The target is an unannotated protein from an Actinomycetes bacterium.

Target sequence: MTSQDTKISSDEFRRVCGHYVTGVGVVTAMVENSPIGFSINSFTSVSLDPLLVSFYAAHTSSTWAQMKHSEFFAVNILSESQHELISVFSKKGIDRFAGLDWEHSPVTGSPLLSNTSGWIDCRISQVQDIGDHHLIVGEVLGLHAVSDIAPLAYYRGKFVSLAS

Starting nanobody, numbered sequentially: QVQLQESGGGLVQAGGSLRLSCAASGSTISNNRMGWYRQAPGKQRELVAVITPRFIYLADSVKGRFTISRDNAKNTVYLQMDSLRPEDTAVYYCNALGGKDSAQNYWGQGTQVTVSS

Here is the predicted structure of the unmutated complex.
């Protein structure tokens, strides 16, 4: 077949979507008395009434497979100095919380990492299958932002800082 | 191992006040998430107030009427309950999470609060 290839590759899809700059977060929860978490760049605010947020987790996420049994989670909004946490929360077979400073969130008891730009304390409201991902919707039960800490951004496959 | 002992419950007239205490032993609670929950007959246990090293939470139903505080020297958490209403009638439980045993959840035995109309 000498015809054009009209099929969009996963690499091309990722490349184009990467032009849409995002923040970076770590979703955390307590499961069976242990803290767990994984990184995301898919966080979105959803609704003002009720207060809802969302993110996506791959169907293949072993961390989400554990976390879905929790009622609660927190979104930790990473600061510009925390890009190395992404590799920690992407590695398999390690204790991702070893050596990290964290405390329990006020409403849900979910892990809050230190030195973040802010956090959102949530109850799982809905979980839906969308393609090869789960859409997770959280009801906001508490939140906090740190005025003097700039967020981590993700742009075209690289971690960047915002210009002031 | 943390042990929690609540005190200060009792019978009170509507509009009155009570102060609940939760004395902790076995470990220092200064780094814990400390909470007060309540359970009325036939209802689910509900969160009332929380104090952590950095934050305080009060449920909407008690904001402006209840205050949570901690005295680390006495290893004790307090719930000051003012302007009490009959719907505040419940068993109140102290809860500790985190600290020395960061994942471990500890509960007291509860103290009855009864608000008469």
């Amino acid at each position: 077949m000498t015809s054009q290839d009209t099929k969009i590759s996963s690499d091309e899809f990722r490349r184009v979507c990467g032009h849409y700059v995002t923040g970076v977060g770590v979703v955390t929860a307590m499961v069976e008395n242990s803290p767990i978490g994984f990184s995301i760049n898919s966080f979105t605010s959803v609704s003002l009434d009720p207060l809802l947020v969302s993110f996506y987790a791959a169907h293949t996420s072993s961390t989400w497979a554990q976390m879905k049994h929790s009622e609660f989670f927190a979104v930790n909004i990473l600061s510009e100095s925390q890009h190395e946490l992404i590799s920690v929360f992407s590695k398999k077979g390690i204790d991702r919380f070893a050596g990290l400073d964290w405390e329990h969130s006020p409403v849900t008891g979910s892990p809050l990492l230190s030195n973040t730009s802010g956090w959102i304390d949530c109850r799982i409201s809905q979980v839906q299958d969308i393609g090869d991902h789960h859409l997770i919707v959280g009801e906001v039960l508490g939140l906090h932002a740190v005025s003097d800490i700039a967020p981590l951004a993700y742009y075209r496959g690289k971690f960047v800082s915002l210009a002031s | 191992q943390v042990q929690l002992q609540e005190s200060g419950g009792g019978l009170v007239q509507a509009g009155g006040s009570l102060r609940l205490s939760c004395a902790a032993s076995g470990s220092t609670i200064s780094n814990n998430r400390m909470g007060w929950y309540r359970q009325a007959p036939g209802k689910q246990r509900e969160l009332v107030a929380v104090i952590t090293p950095r934050f305080i939470y009060l449920a909407d139903s008690v904001k402006g009427r209840f205050t949570i505080s901690r005295d680390n020297a006495k290893n004790t958490v307090y719930l000051q309950m003012d302007s009490l209403r009959p719907e505040d009638t419940a068993v109140y439980y102290c809860n500790a999470l985190g600290g020395k045993d960061s994942a471990q959840n500890y509960w007291g035995q509860g103290t009855q609060v009864t608000v008469s109309s």

All structures and binding outcomes here are predictions, and none has been tested experimentally.

## Mutant 1: R54V, F55Y, L97T

In the starting binder, the first template, R54 formed a salt bridge with target E103, F55 lay against target P106, L112, W119 and H144, and L97 touched target H104. The predicted outcome for target engagement was a large loss. No reliable pose emerged, and the three mutations' effects could not be separated.

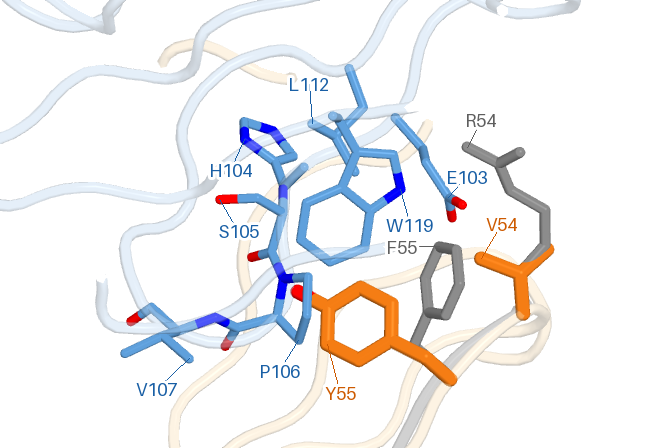
F55Y and R54V overlaid on the template's pose (old side chains gray, new orange), with target E103, P106 and W119 in blue. These views use one predicted model apiece and draw its polar contacts as dashes; some don't hold up in repeat predictions, and the text doesn't count them.

## Mutant 2: N32F, F55Y, S102N

Binder N32 had no steady contact, F55 occupied the target's P106/W119 patch, and S102 grazed target H104. With these mutations, predicted affinity rose, and this became the template. Y55 hydrogen-bonded to target W119, and N102 to target W102 and H104, while F32 remained unengaged and A103 left target N33. The added hydrogen bonds plausibly helped, though no mutation was isolated.

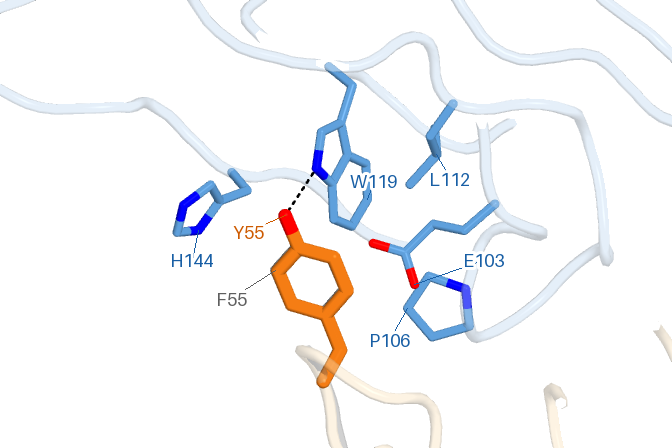
F55Y beside target E103, P106, L112, W119 and H144.

## Mutant 3: R33Y, Y55F, L97A

Binder R33 hydrogen-bonded to the target backbone at S105, P106 and V107, Y55 bonded to target W119, and both R33 and L97 touched target H104. Relative to the template, the mutations made a far poorer predicted binder, with no dependable pose. Tyrosine cannot reproduce arginine's fan of hydrogen-bond donors, which may have contributed.

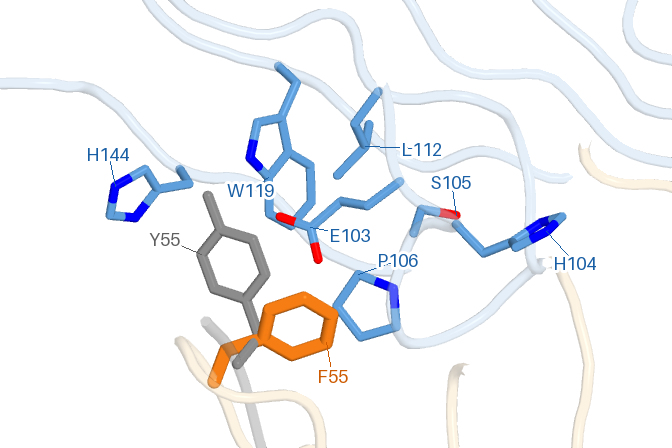
Y55F overlaid on the template's pose near target P106 and W119.

## Mutant 4: Y55G

The binder's Y55 ring rested against target E103, P106, W119 and H144. Replacing it with glycine sharply reduced predicted binding. The binder could not be placed confidently, probably because glycine left that patch uncovered and loosened CDR2.

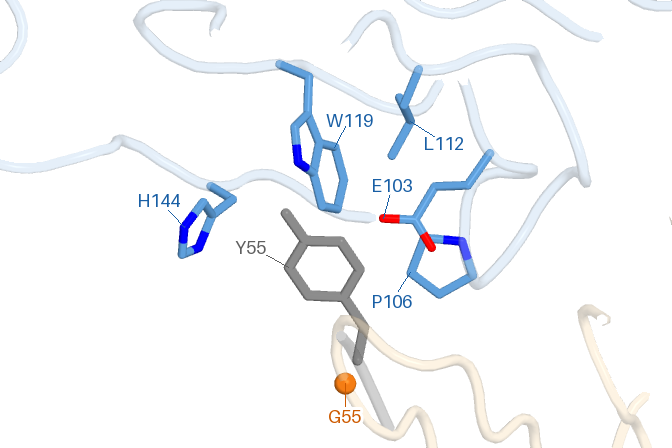
Y55G overlaid on the template's pose near target P106, W119 and H144.

## Mutant 5: G98R, N102I, N105Y

Binder G98 and N105 only brushed target H104 and N33, respectively, while N102 bonded to target W102 and H104. Benchmarked against the template, this mutant ranked lower for predicted binding. I102 lay against target N33 instead, and R98 and Y105 gained nothing. New packing by binder K100 and A103 apparently did not make up for the lost hydrogen bonds.

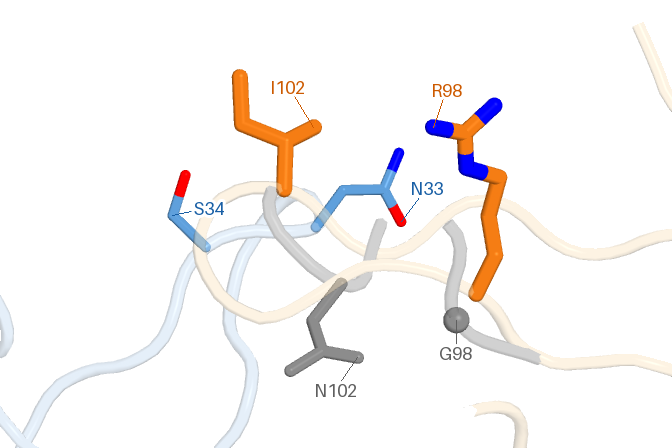
N102I and G98R near target N33 and S34, with the template overlaid on the new pose.

## Mutant 6: R54W, Y57D, N105G

Binder R54 paired with target E103, Y57 leaned on target V107, and N105 skimmed target N33. The result for modelled engagement was a heavy loss, without a trustworthy pose. Breaking a salt bridge and placing a carboxylate beside valine were both plausible causes.

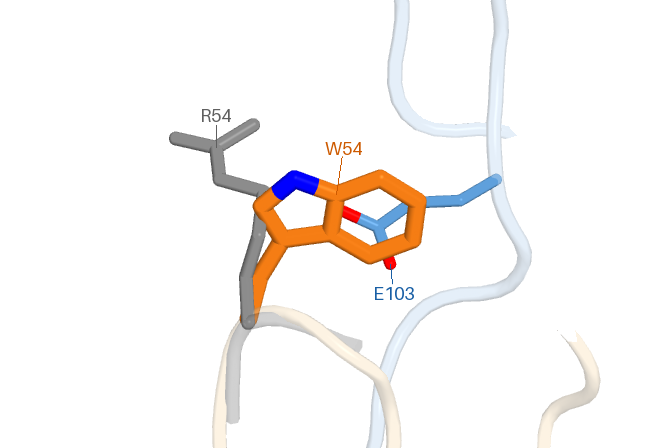
R54W overlaid on the template's pose beside target E103.

## Mutant 7: L97F, G98P, N105G

Binder L97 sat against target H104, with G98 just reaching that residue and N105 just reaching target N33. When these mutations went in, predicted affinity fell steeply. F97 kept the H104 contact, but binder N102 lost its bonds to target W102 and H104. Proline and glycine both alter backbone flexibility, so CDR3 may have been reshaped.

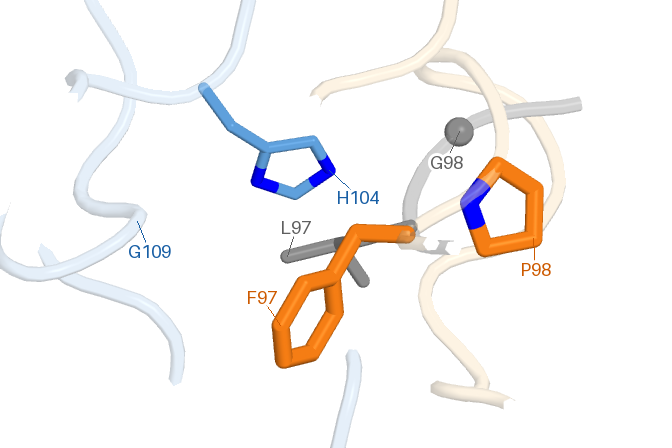
L97F and G98P beside target H104 and G109.

## Mutant 8: Y55K

Binder Y55 covered target P106 and hydrogen-bonded to target W119. Lysine there made a much poorer predicted binder than the template, and no convincing pose was found. A flexible, charged chain was presumably a poor substitute for a flat ring on this largely nonpolar patch.

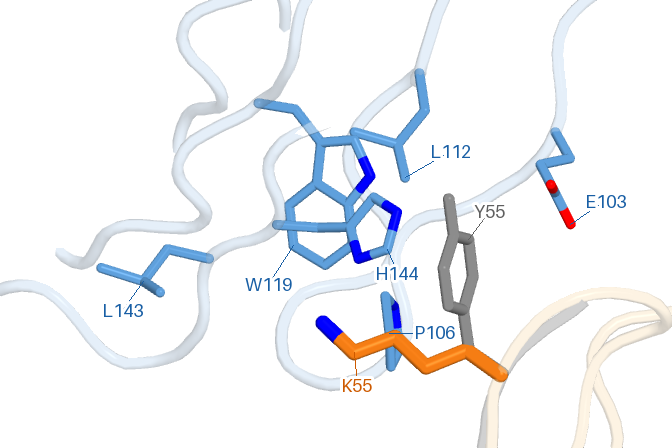
Y55K overlaid on the template's pose near target P106, L112 and W119.

## Mutant 9: Y55F

This mutation removed only the hydroxyl through which binder Y55 bonded to target W119. It did essentially nothing to predicted binding, and the template kept tyrosine. F55 still contacted target P106, W119 and H144, suggesting that the ring mattered more than the hydrogen bond. That also pointed to R33Y, L97A or both as the trouble in mutant 3.

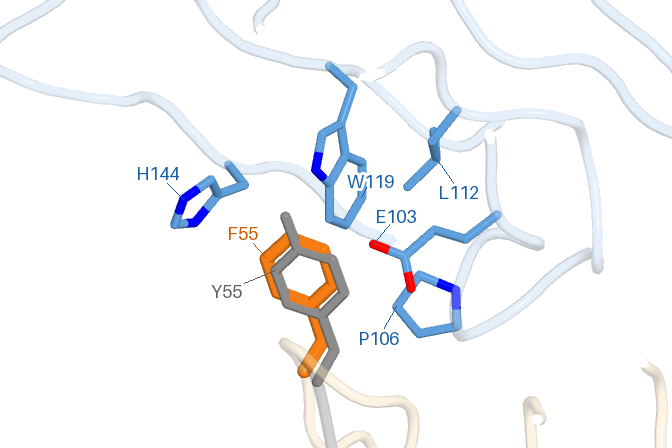
Y55F beside target P106, W119 and H144.

## Mutant 10: P53D, G98R, D101I

Binder P53, G98 and D101 made only glancing contact with target E103, H104 and W102, respectively. Against the template, the mutant ranked far lower for predicted binding and had no reliable pose. Those faint contacts did not explain the drop, although D53 might have repelled target E103.

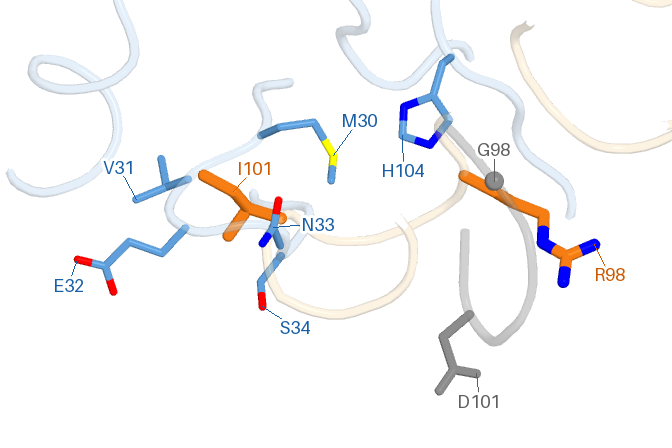
D101I and G98R overlaid on the template's pose near target N33, S34 and H104.

## Mutant 11: Y57R

Binder Y57 rested on target V107. The outcome of the swap for predicted engagement was a large loss. R57 still touched V107 and even added a hydrogen bond to the backbone of target L141, so the contacts alone gave no explanation. Partly burying a charge beside valine may have cost more than the bond returned.

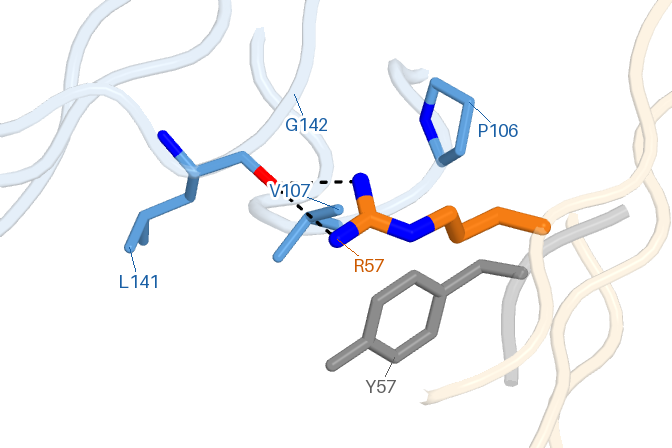
Y57R beside target V107 and L141.

## Mutant 12: G98I

Binder G98 scarcely reached target H104. With isoleucine there, predicted affinity rose, and the mutant became the template. I98 itself had no steady target contact, but binder G99 and K100 took over from N102 in hydrogen-bonding to target H104 and W102, and P53 settled against target E103. The branched side chain probably acted indirectly, favoring a better-fitting CDR3 shape.

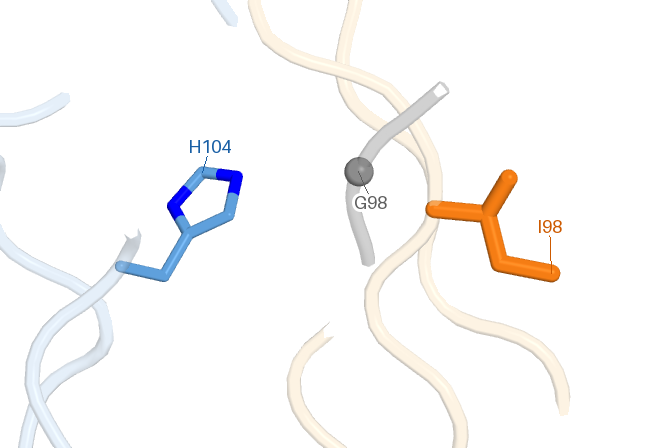
G98I with target H104.

## Mutant 13: R54L

In this template, R54 formed a salt bridge with target E103 and a hydrogen bond to target S114. Leucine made the nanobody a poorer predicted binder. L54 touched both residues but supplied neither polar interaction, and binder T52 and R33 lost bonds to target E103 and V107, respectively. Nonpolar bulk seemed unable to replace arginine's charge and donors.

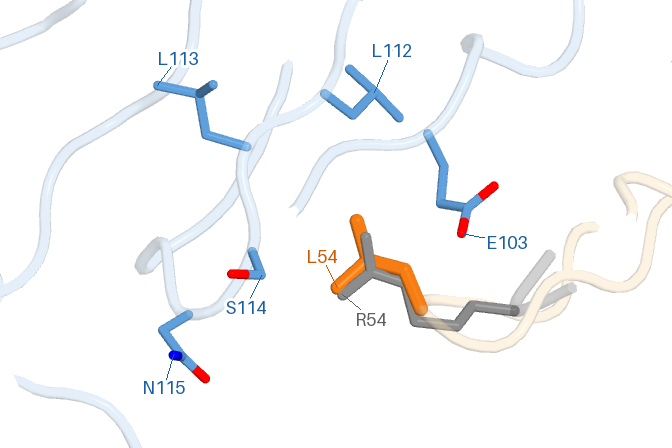
R54L beside target E103 and S114.

## Mutant 14: T52N

Binder T52 hydrogen-bonded to target E103 while touching target P106. Asparagine greatly reduced predicted binding, leaving the pose uncertain. Threonine's compact pairing of hydroxyl and methyl likely suited these neighbors in a way the longer amide could not.

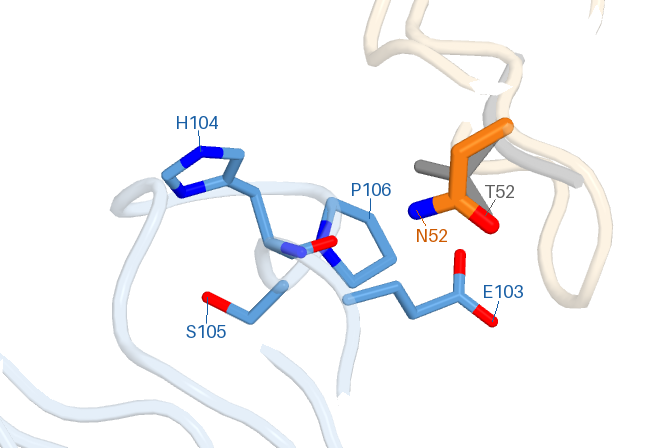
T52N overlaid on the template's pose near target E103 and P106.

## Mutant 15: P53R

Binder P53 lay against target E103. Compared with the template, this mutant ranked higher for predicted binding and replaced it. R53 formed salt bridges with target D101 and E103, and the backbones of R53 and R54 hydrogen-bonded to that glutamate. Arginine probably helped both by complementing the acidic pair and by providing the backbone NH that proline lacks.

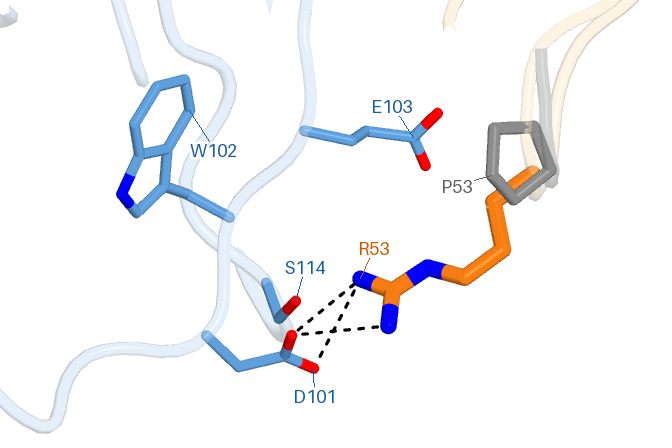
P53R beside target D101 and E103.

## Mutant 16: L97F, D101E, N102I

Binder L97 touched target H104, binder D101 hydrogen-bonded to target S34, and N102 paired backbone to backbone with target N33. The outcome for predicted engagement was a loss. F97 additionally reached target M30 and G109, and E101 bonded to target S34 through its backbone, but I102 lost the pairing with N33. The extra packing may not have offset the disturbed loop.

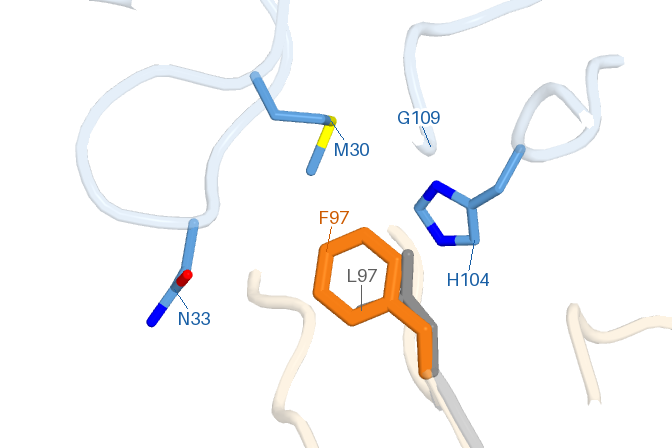
L97F beside target M30, H104 and G109.

## What the predictions favored

The best design was mutant 15, carrying N32F, P53R, F55Y, G98I and S102N. It had a confidently modelled interface and ranked far above the start for predicted binding.

Final sequence: QVQLQESGGGLVQAGGSLRLSCAASGSTISNFRMGWYRQAPGKQRELVAVITRRYIYLADSVKGRFTISRDNAKNTVYLQMDSLRPEDTAVYYCNALIGKDNAQNYWGQGTQVTVSS

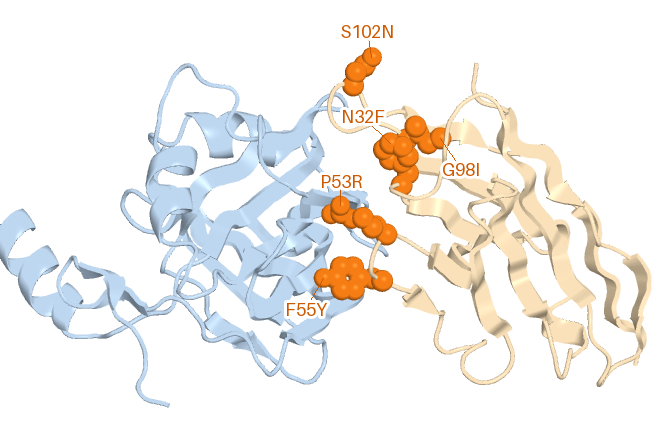
The final complex, with the target pale blue, the binder pale orange and the mutated side chains as orange spheres.

The predictions favored a binder built around the target's D101 to V107 stretch. Its acidic end suited arginines at binder positions 53 and 54, with threonine at 52. Its nonpolar end suited an aromatic ring at binder position 55, either tyrosine or phenylalanine, and tyrosine at 57, supported by binder L47 and V50.

Binder R33 bonded to the target backbone and L97 rested on target H104, though neither was mutated alone. In CDR3, the models preferred isoleucine at 98, with residues 99 to 103 hydrogen-bonding to target H104, W102, S34 and N33, largely through backbone atoms.

The models argued against losing the binder's ring at 55, putting a charge at 57, removing the charge at 54 or using asparagine at 52. Combinations containing L97F, G98R or N102I also fared worse, even when they added contacts.